# A nanobody against a streptococcal YdhG-like protein

The target is a YdhG-like domain-containing protein from Streptococcus.

Target sequence: MKEDSQAVKNYIDMHHVAHRDFLLRLRSMIKAYLPSSCEGIAWSMPSYWQNTYLIHFQAFKHHVNVYVGPEAVAYLQENYPELSFTKRGFQLRYDQEIPTNPLRAVCQWQLQKYGDNDEA

Starting nanobody, numbered sequentially along its chain: QVQLQESGGGLVQAGGSLRLSCAASGYDGPAFMMGWYRQAPGKEREFVAAINDEGYSYYADSVKGRFTISRDNAKNTVYLQMNSLKPEDTAVYYCAAMFYSGYDRDYWGQGTQVTVSS

Structure prediction before any mutation:
Amino acid sequence: MKEDSQAVKNYIDMHHVAHRDFLLRLRSMIKAYLPSSCEGIAWSMPSYWQNTYLIHFQAFKHHVNVYVGPEAVAYLQENYPELSFTKRGFQLRYDQEIPTNPLRAVCQWQLQKYGDNDEA
Amino acid sequence: QVQLQESGGGLVQAGGSLRLSCAASGYDGPAFMMGWYRQAPGKEREFVAAINDEGYSYYADSVKGRFTISRDNAKNTVYLQMNSLKPEDTAVYYCAAMFYSGYDRDYWGQGTQVTVSS
Repeated sequence: MKEDSQAVKNYIDMHHVAHRDFLLRLRSMIKAYLPSSCEGIAWSMPSYWQNTYLIHFQAFKHHVNVYVGPEAVAYLQENYPELSFTKRGFQLRYDQEIPTNPLRAVCQWQLQKYGDNDEA
Repeated sequence: QVQLQESGGGLVQAGGSLRLSCAASGYDGPAFMMGWYRQAPGKEREFVAAINDEGYSYYADSVKGRFTISRDNAKNTVYLQMNSLKPEDTAVYYCAAMFYSGYDRDYWGQGTQVTVSS
């Protein structure tokens, strides 16, 4: 995947103005927790890649889906059961605080599990 | 090994319709994302449409309202119904799949040619 931070900014800018600050904060947090990841648009959504896809988010009218995969969901269910889980991640409402500790933890989990396999 | 097989391409007049199919095999469980990209001569490959295993679908602006993506999770097959085709839709259409976590890449089919004549 090719680095394209401008495409991610453009993605956020096309959404309702009331939601952009939330999306910018979510983006900033993911970039901070995955500082060596490649940021861009894949599959029509902001995507973060290091050796493999680590995390995506997709903004909808009333919520954001964060995608990480079913093993990471199992990890989060054990440690942060208060999240609103889906099969492949969790959902955030625009009127809530972004849950810093779960987001940091799952980014670290993904990076440790998949992000440093450069021997292959 | 994951394999993707496209079918349904061909030649059609402007305003016509085609339905593409793509079956995925060689893996356990459904792909997270399945979808279509396309590449016209001299241009970069571009996103067309995708659908995840929870039923969320996504479309490029250039095809929205004309194309419909669907999937059969039991068969790991994705379909693209292309209506109101235009000459600018002419391209090789590639099926793609993402399995997320534990897979090191997106997987691609060989491509199927769609040609829309004016």

All structures and effects described here come from a structural model, so they are plausible predictions that no experiment has checked.

## Around the target's W43

Round 1 tries D106->A in the binder's CDR3, and computed binding goes down sharply. The aspartate lies against the target's W43 and Y53 and hydrogen-bonds to both. Alanine cannot make those bonds, which probably explains why the model no longer places the nanobody reliably.

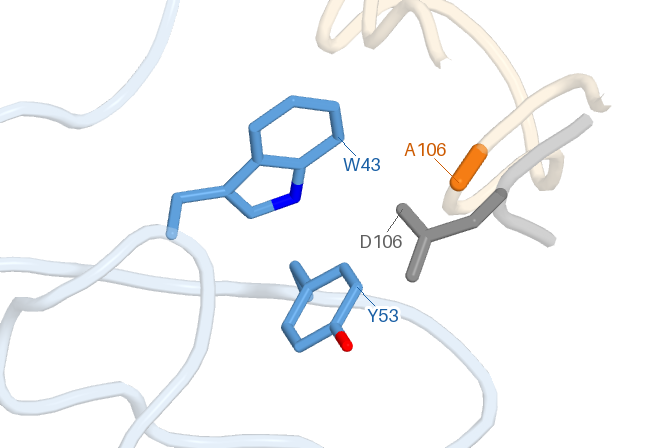
D106->A beside the target's W43 and Y53, with the old side chain in gray, the new one in orange and target residues in blue. Dashes in these pictures mark polar contacts in a single prediction; the text goes by what most predictions agree on, which may be fewer bonds.

In round 2, G35->A in CDR1 brings a large predicted loss. The glycine only grazes the target's W43, yet adding a methyl group leaves no dependable complex. The absence of a side chain may be what makes room for the tryptophan.

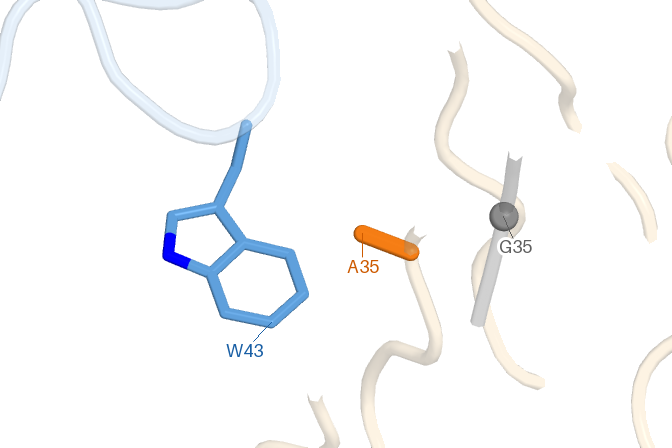
G35->A next to the target's W43.

G35->I, in round 3, is also predicted to impair binding severely. The docking is again uncertain. Isoleucine could in principle pair well with an indole ring, but this position seems to have no space for it.

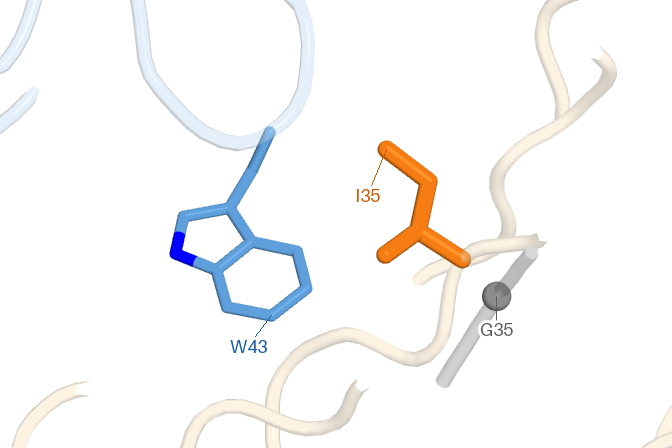
G35->I next to the target's W43.

Round 4 tests M98->Y in CDR3, with computed binding about level. Like methionine, tyrosine rests against the target's W43, Y53 and H56, and it adds a hydrogen bond to H56. The binder's framework Y37 loses its bond to the W43 backbone, perhaps cancelling the benefit. The parent sequence, the best so far, remains the starting one.

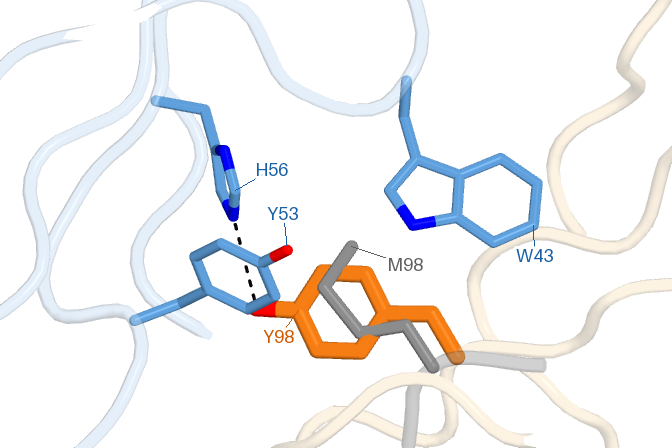
M98->Y among the target's W43, Y53 and H56.

## CDR3 and its neighboring loops

Round 5 combines G35->F/N52->I/S101->F, for a large predicted loss. In the parent, G35 and CDR2's N52 brush the target's W43 and Y67 respectively, while CDR3's S101 lies against its Y114. The bulkier variant has no reliable placement. Crowding at position 35 would fit the earlier rounds, but no mutation is isolated here.

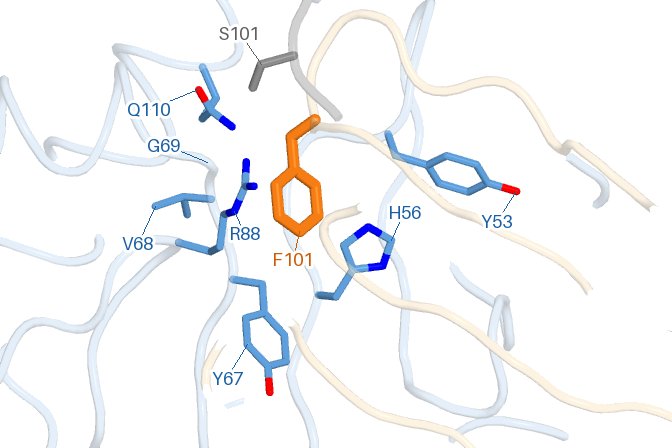
S101->F with the target's Y53, H56, Y67 and nearby residues.

With S101->D alone in round 6, computed binding hardly moves. The aspartate gives up serine's contact with the target's Y114, and the binder's Y103 loses a backbone bond to target T52. New contacts may compensate, including binder M33 against target M45 and a bond from the binder's F99 backbone to target R88. The mutation is not kept.

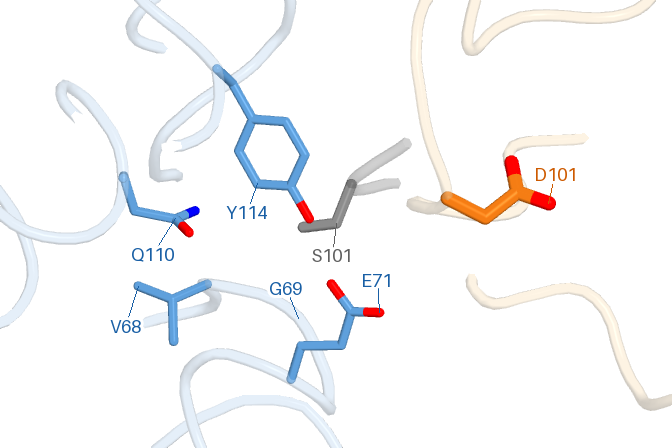
S101->D near the target's E71, Q110 and Y114.

Round 7 makes F99->D/S101->I/D106->I, and computed binding goes down steeply. The model cannot settle on a complex. F99 has only a glancing contact with the target's R88, and serine has just proved replaceable at 101. Losing the hydrogen bonds of D106 is therefore a likely cause, though the other mutations may contribute.

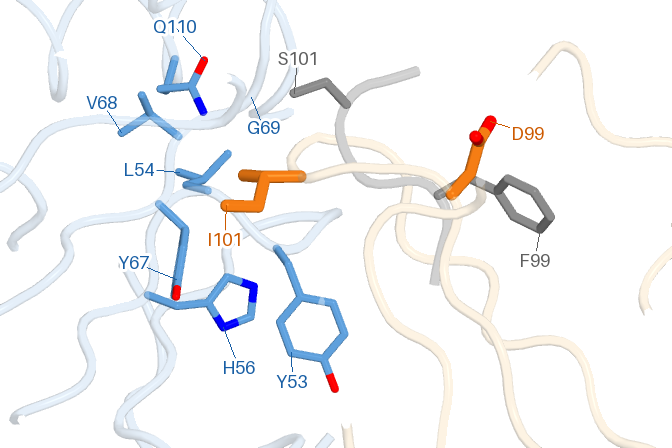
S101->I and F99->D with the target's Y53, H56, Y67 and nearby residues.

M98->Q, in round 8, is predicted to impair binding. Glutamine still touches the target's W43 and Y53, but trades close packing against H56 for a hydrogen bond. Since tyrosine keeps that packing and is tolerated, this aromatic patch appears to value nonpolar surface over an extra polar bond.

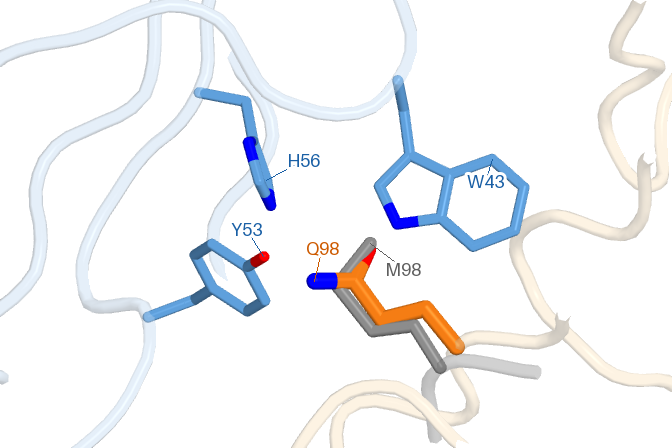
M98->Q among the target's W43, Y53 and H56.

Round 9 lengthens a CDR3 side chain with D104->E and leaves predicted binding much the same. The aspartate only skims the target's W49, N51 and T52. With glutamate, the backbone at 104 bonds to T52 while the binder's Y103 loses its equivalent bond, so an interaction simply shifts along the loop. The parent stands.

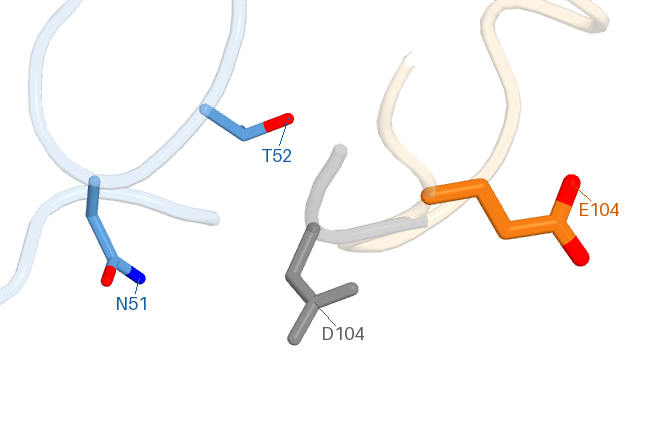
D104->E near the target's N51 and T52.

## The surface around the target's Y67 and R88

In round 10, F32->K in CDR1 gives a large predicted loss. The phenylalanine lies against the target's M45, Y67 and R88, whereas the lysine variant cannot be docked with confidence. Lysine removes a flat nonpolar face and would put a positive charge near an arginine, and either could be costly.

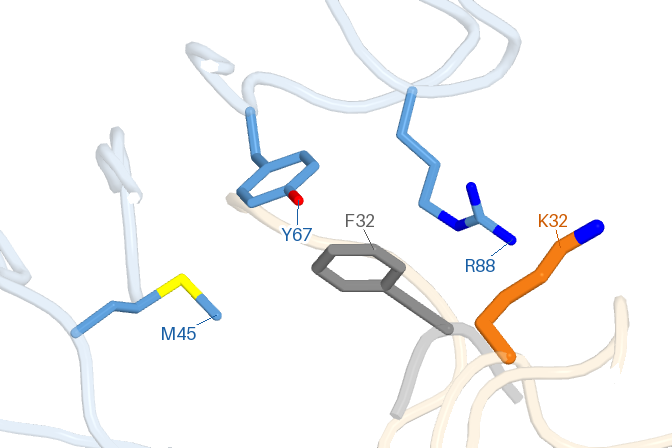
F32->K beside the target's M45, Y67 and R88.

Round 11 applies F32->Y/D53->N/Y58->F, and computed binding goes down heavily. Although each mutation looks conservative, the complex becomes uncertain. Position 32 gains a hydroxyl, CDR2's D53 loses the charge behind its salt bridges to the target's K87 and R88, and CDR2's Y58 loses its hydroxyl near target S44 and Q58. Their shares of the loss cannot be separated.

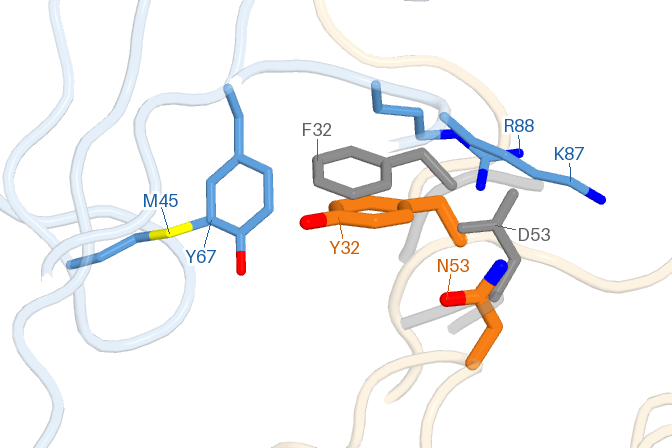
F32->Y and D53->N with the target's M45, Y67, K87 and R88.

M34->F/N52->F/Y58->N, in round 12, is predicted to impair binding greatly. No trustworthy arrangement emerges. Large rings replace residues that only brush the target's W43 and Y67, while the ring lying against its S44 and Q58 disappears. Crowding and lost packing are both plausible, and CDR1's M34 may also support the nanobody's fold.

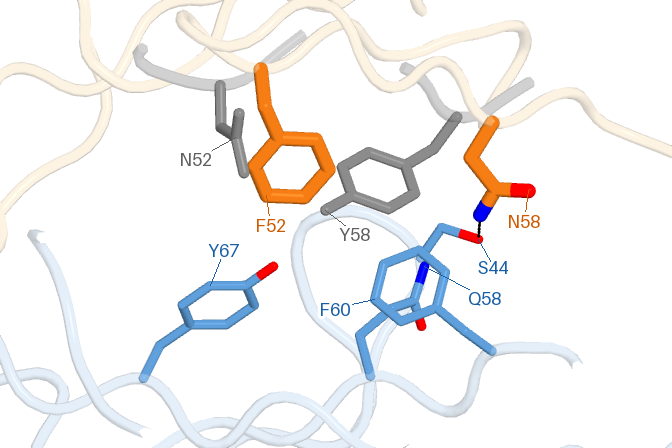
Y58->N and N52->F with the target's S44, Q58, F60 and Y67.

## CDR3 along the target's T52 and Y53

Round 13 tries D106->N, and computed binding goes down. Asparagine keeps the hydrogen bond and contact with the target's W43 but loses both with Y53. It does less harm than alanine, suggesting that a similar polar shape recovers part of the interaction while the carboxylate serves both partners best.

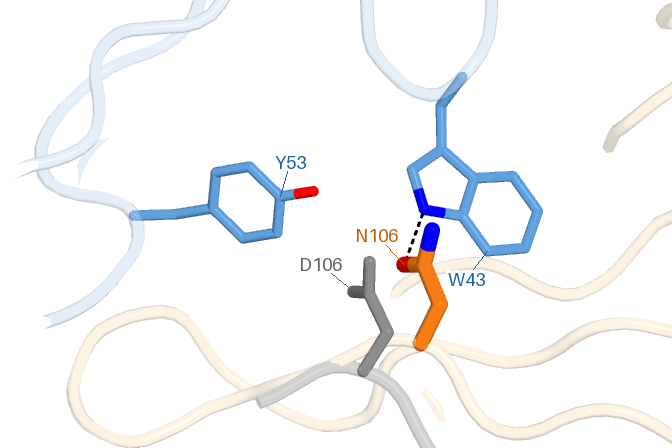
D106->N beside the target's W43 and Y53.

In round 14, D104->Q brings a predicted gain. As with glutamate, the backbone at 104 takes over the bond to the target's T52 from the binder's Y103. It now also bonds to the backbone of target Y53. Glutamate has the same length and gives no gain, so removing the charge may be what lets the loop settle. This variant becomes the parent sequence.

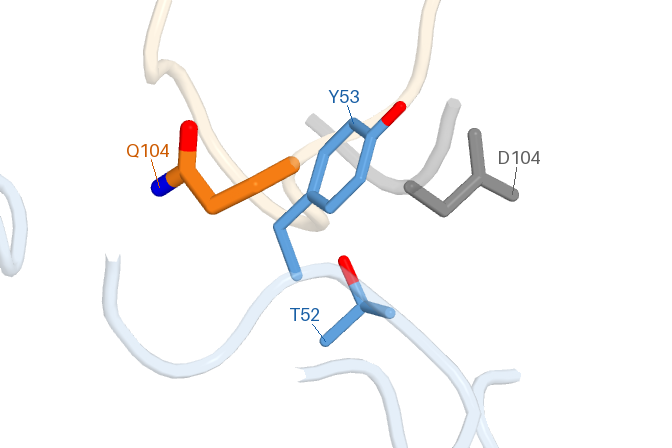
D104->Q near the target's T52 and Y53, with the old binder laid onto the new pose.

## CDR3 between the target's Y67 and Y114

Round 15 introduces Y100->L, which is predicted to improve binding. Tyrosine lies against the target's H56, Y67, V68 and G69, whereas leucine keeps Y67 and meets R88. The smaller side chain seems to let CDR3 rearrange: the binder's S101 and the backbone of G102 bond to target E71, and Q104 bonds to target H56. The framework pays a price, as Y37 loses its bond to target W43 and F47 its contact with W43 and S44. The leucine is carried forward.

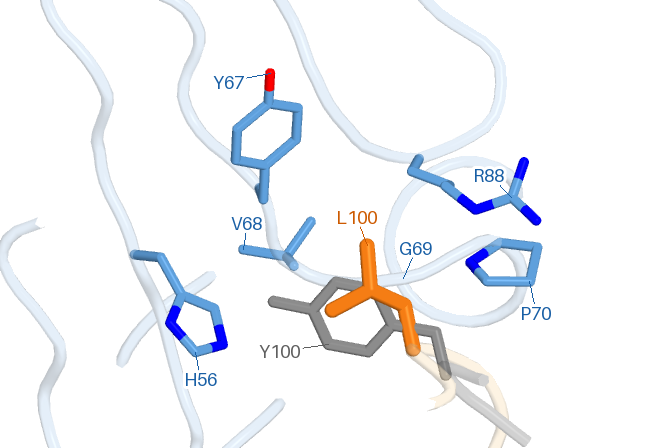
Y100->L among the target's H56, Y67, V68, G69, P70 and R88.

F99->Y, in round 16, makes no appreciable difference to computed binding. Neither ring touches the target consistently, so the added hydroxyl has no apparent partner. The parent keeps phenylalanine.

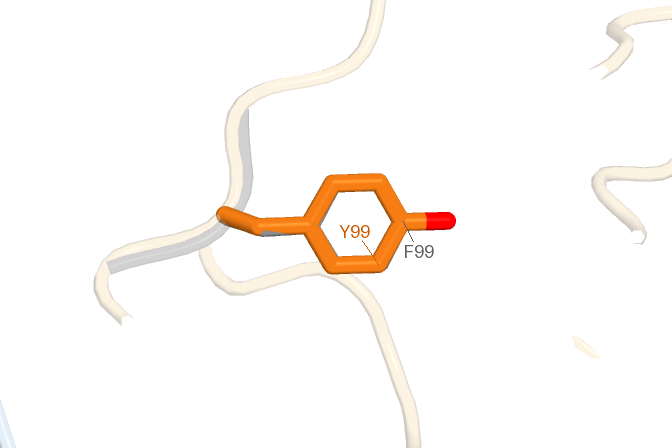
F99->Y, with no target residue close enough to be drawn.

Round 17 combines A50->L/Y103->H/R105->N, and the result is a large predicted loss. Leucine in CDR2 extends alanine's contact with the target's W43 to S44. Histidine stays against target Y114 and swaps packing on T52 for a backbone bond. Asparagine exchanges arginine's bonds to target N51 for bonds to T52 and the Y53 backbone. However, the binder's M98, L100 and S101 lose contact with target Y53, Y67 and P70 respectively. The new bonds may come at the cost of a poorly seated CDR3, though no single mutation can be blamed.

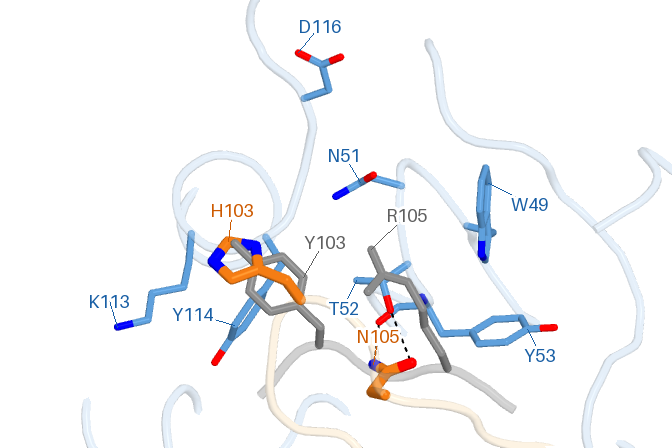
Y103->H and R105->N with the target's N51, T52, Y53, Y114 and nearby residues.

## CDR1 and CDR2 from the target's R88 to W43

With D53->Q in round 18, computed binding goes down. The binder's salt bridge to the target's R88 becomes a hydrogen bond. Glutamine still reaches the arginine, so the loss probably reflects the missing negative charge.

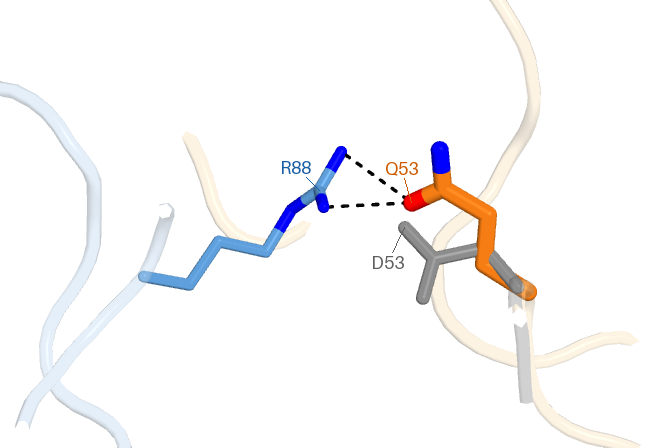
D53->Q facing the target's R88.

Round 19 makes M33->F/Y58->W/F99->Y, and computed binding goes up. In CDR1, methionine rests only on the target's W43, while phenylalanine also reaches M45 and Y67. Tryptophan gives up tyrosine's contacts with target S44 and Q58, bonding instead to the W43 backbone and lying against M45. In the framework, Y37 and F47 regain their hold on W43 and E44 forms a salt bridge with target K2, although CDR3's Q104 loses its bond to target H56. Y99 merely grazes target R88 and was neutral alone, so the gain likely comes from one or both of the other rings, neither tested separately. All three mutations are kept.

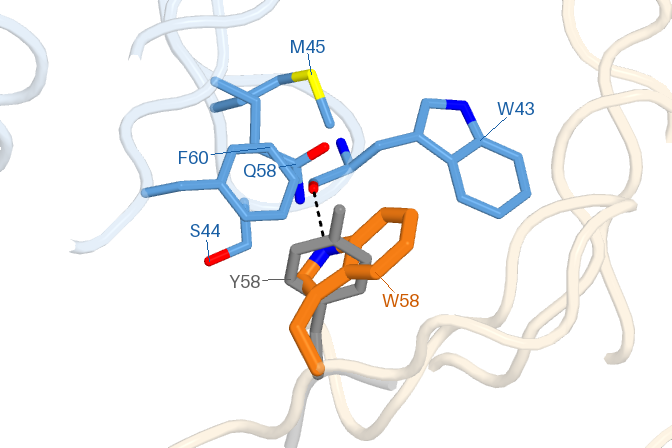
Y58->W with the target's W43, S44, M45, Q58 and F60.

## What the target asks of a binder

The best design carries M33->F/Y58->W/F99->Y/Y100->L/D104->Q. Its interface is modelled with confidence, and its predicted binding is far better than that of the starting nanobody.

Final sequence: QVQLQESGGGLVQAGGSLRLSCAASGYDGPAFFMGWYRQAPGKEREFVAAINDEGYSWYADSVKGRFTISRDNAKNTVYLQMNSLKPEDTAVYYCAAMYLSGYQRDYWGQGTQVTVSS

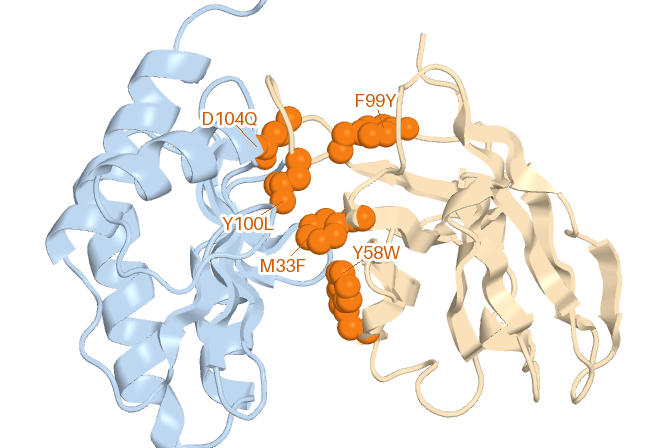
The whole final complex, with the target in pale blue, the binder in pale orange and side chains that differ from the start as orange spheres.

The predictions favor enclosing the target's W43 with the binder's F33, F47, A50, A96 and M98, while Y37 and W58 bond to its backbone. Position 35 does best as glycine, and position 98 needs a largely nonpolar side chain such as methionine or tyrosine. The binder's F32 and L100 supply nonpolar surface against the target's Y67 and R88.

Charge is favored where it has a definite partner: binder D106 with target W43 and Y53, and binder D53 with target R88. At 104, neutral glutamine does better than either acid, with the loop's backbone bonding to target T52 and Y53. Positions 99 and 101 tolerate the single mutations tried.

The predictions argue against adding a side chain at 35, placing lysine at 32 or glutamine at 98, and neutralizing the aspartates at 53 and 106. They also caution against counting on a new hydrogen bond when it costs existing packing.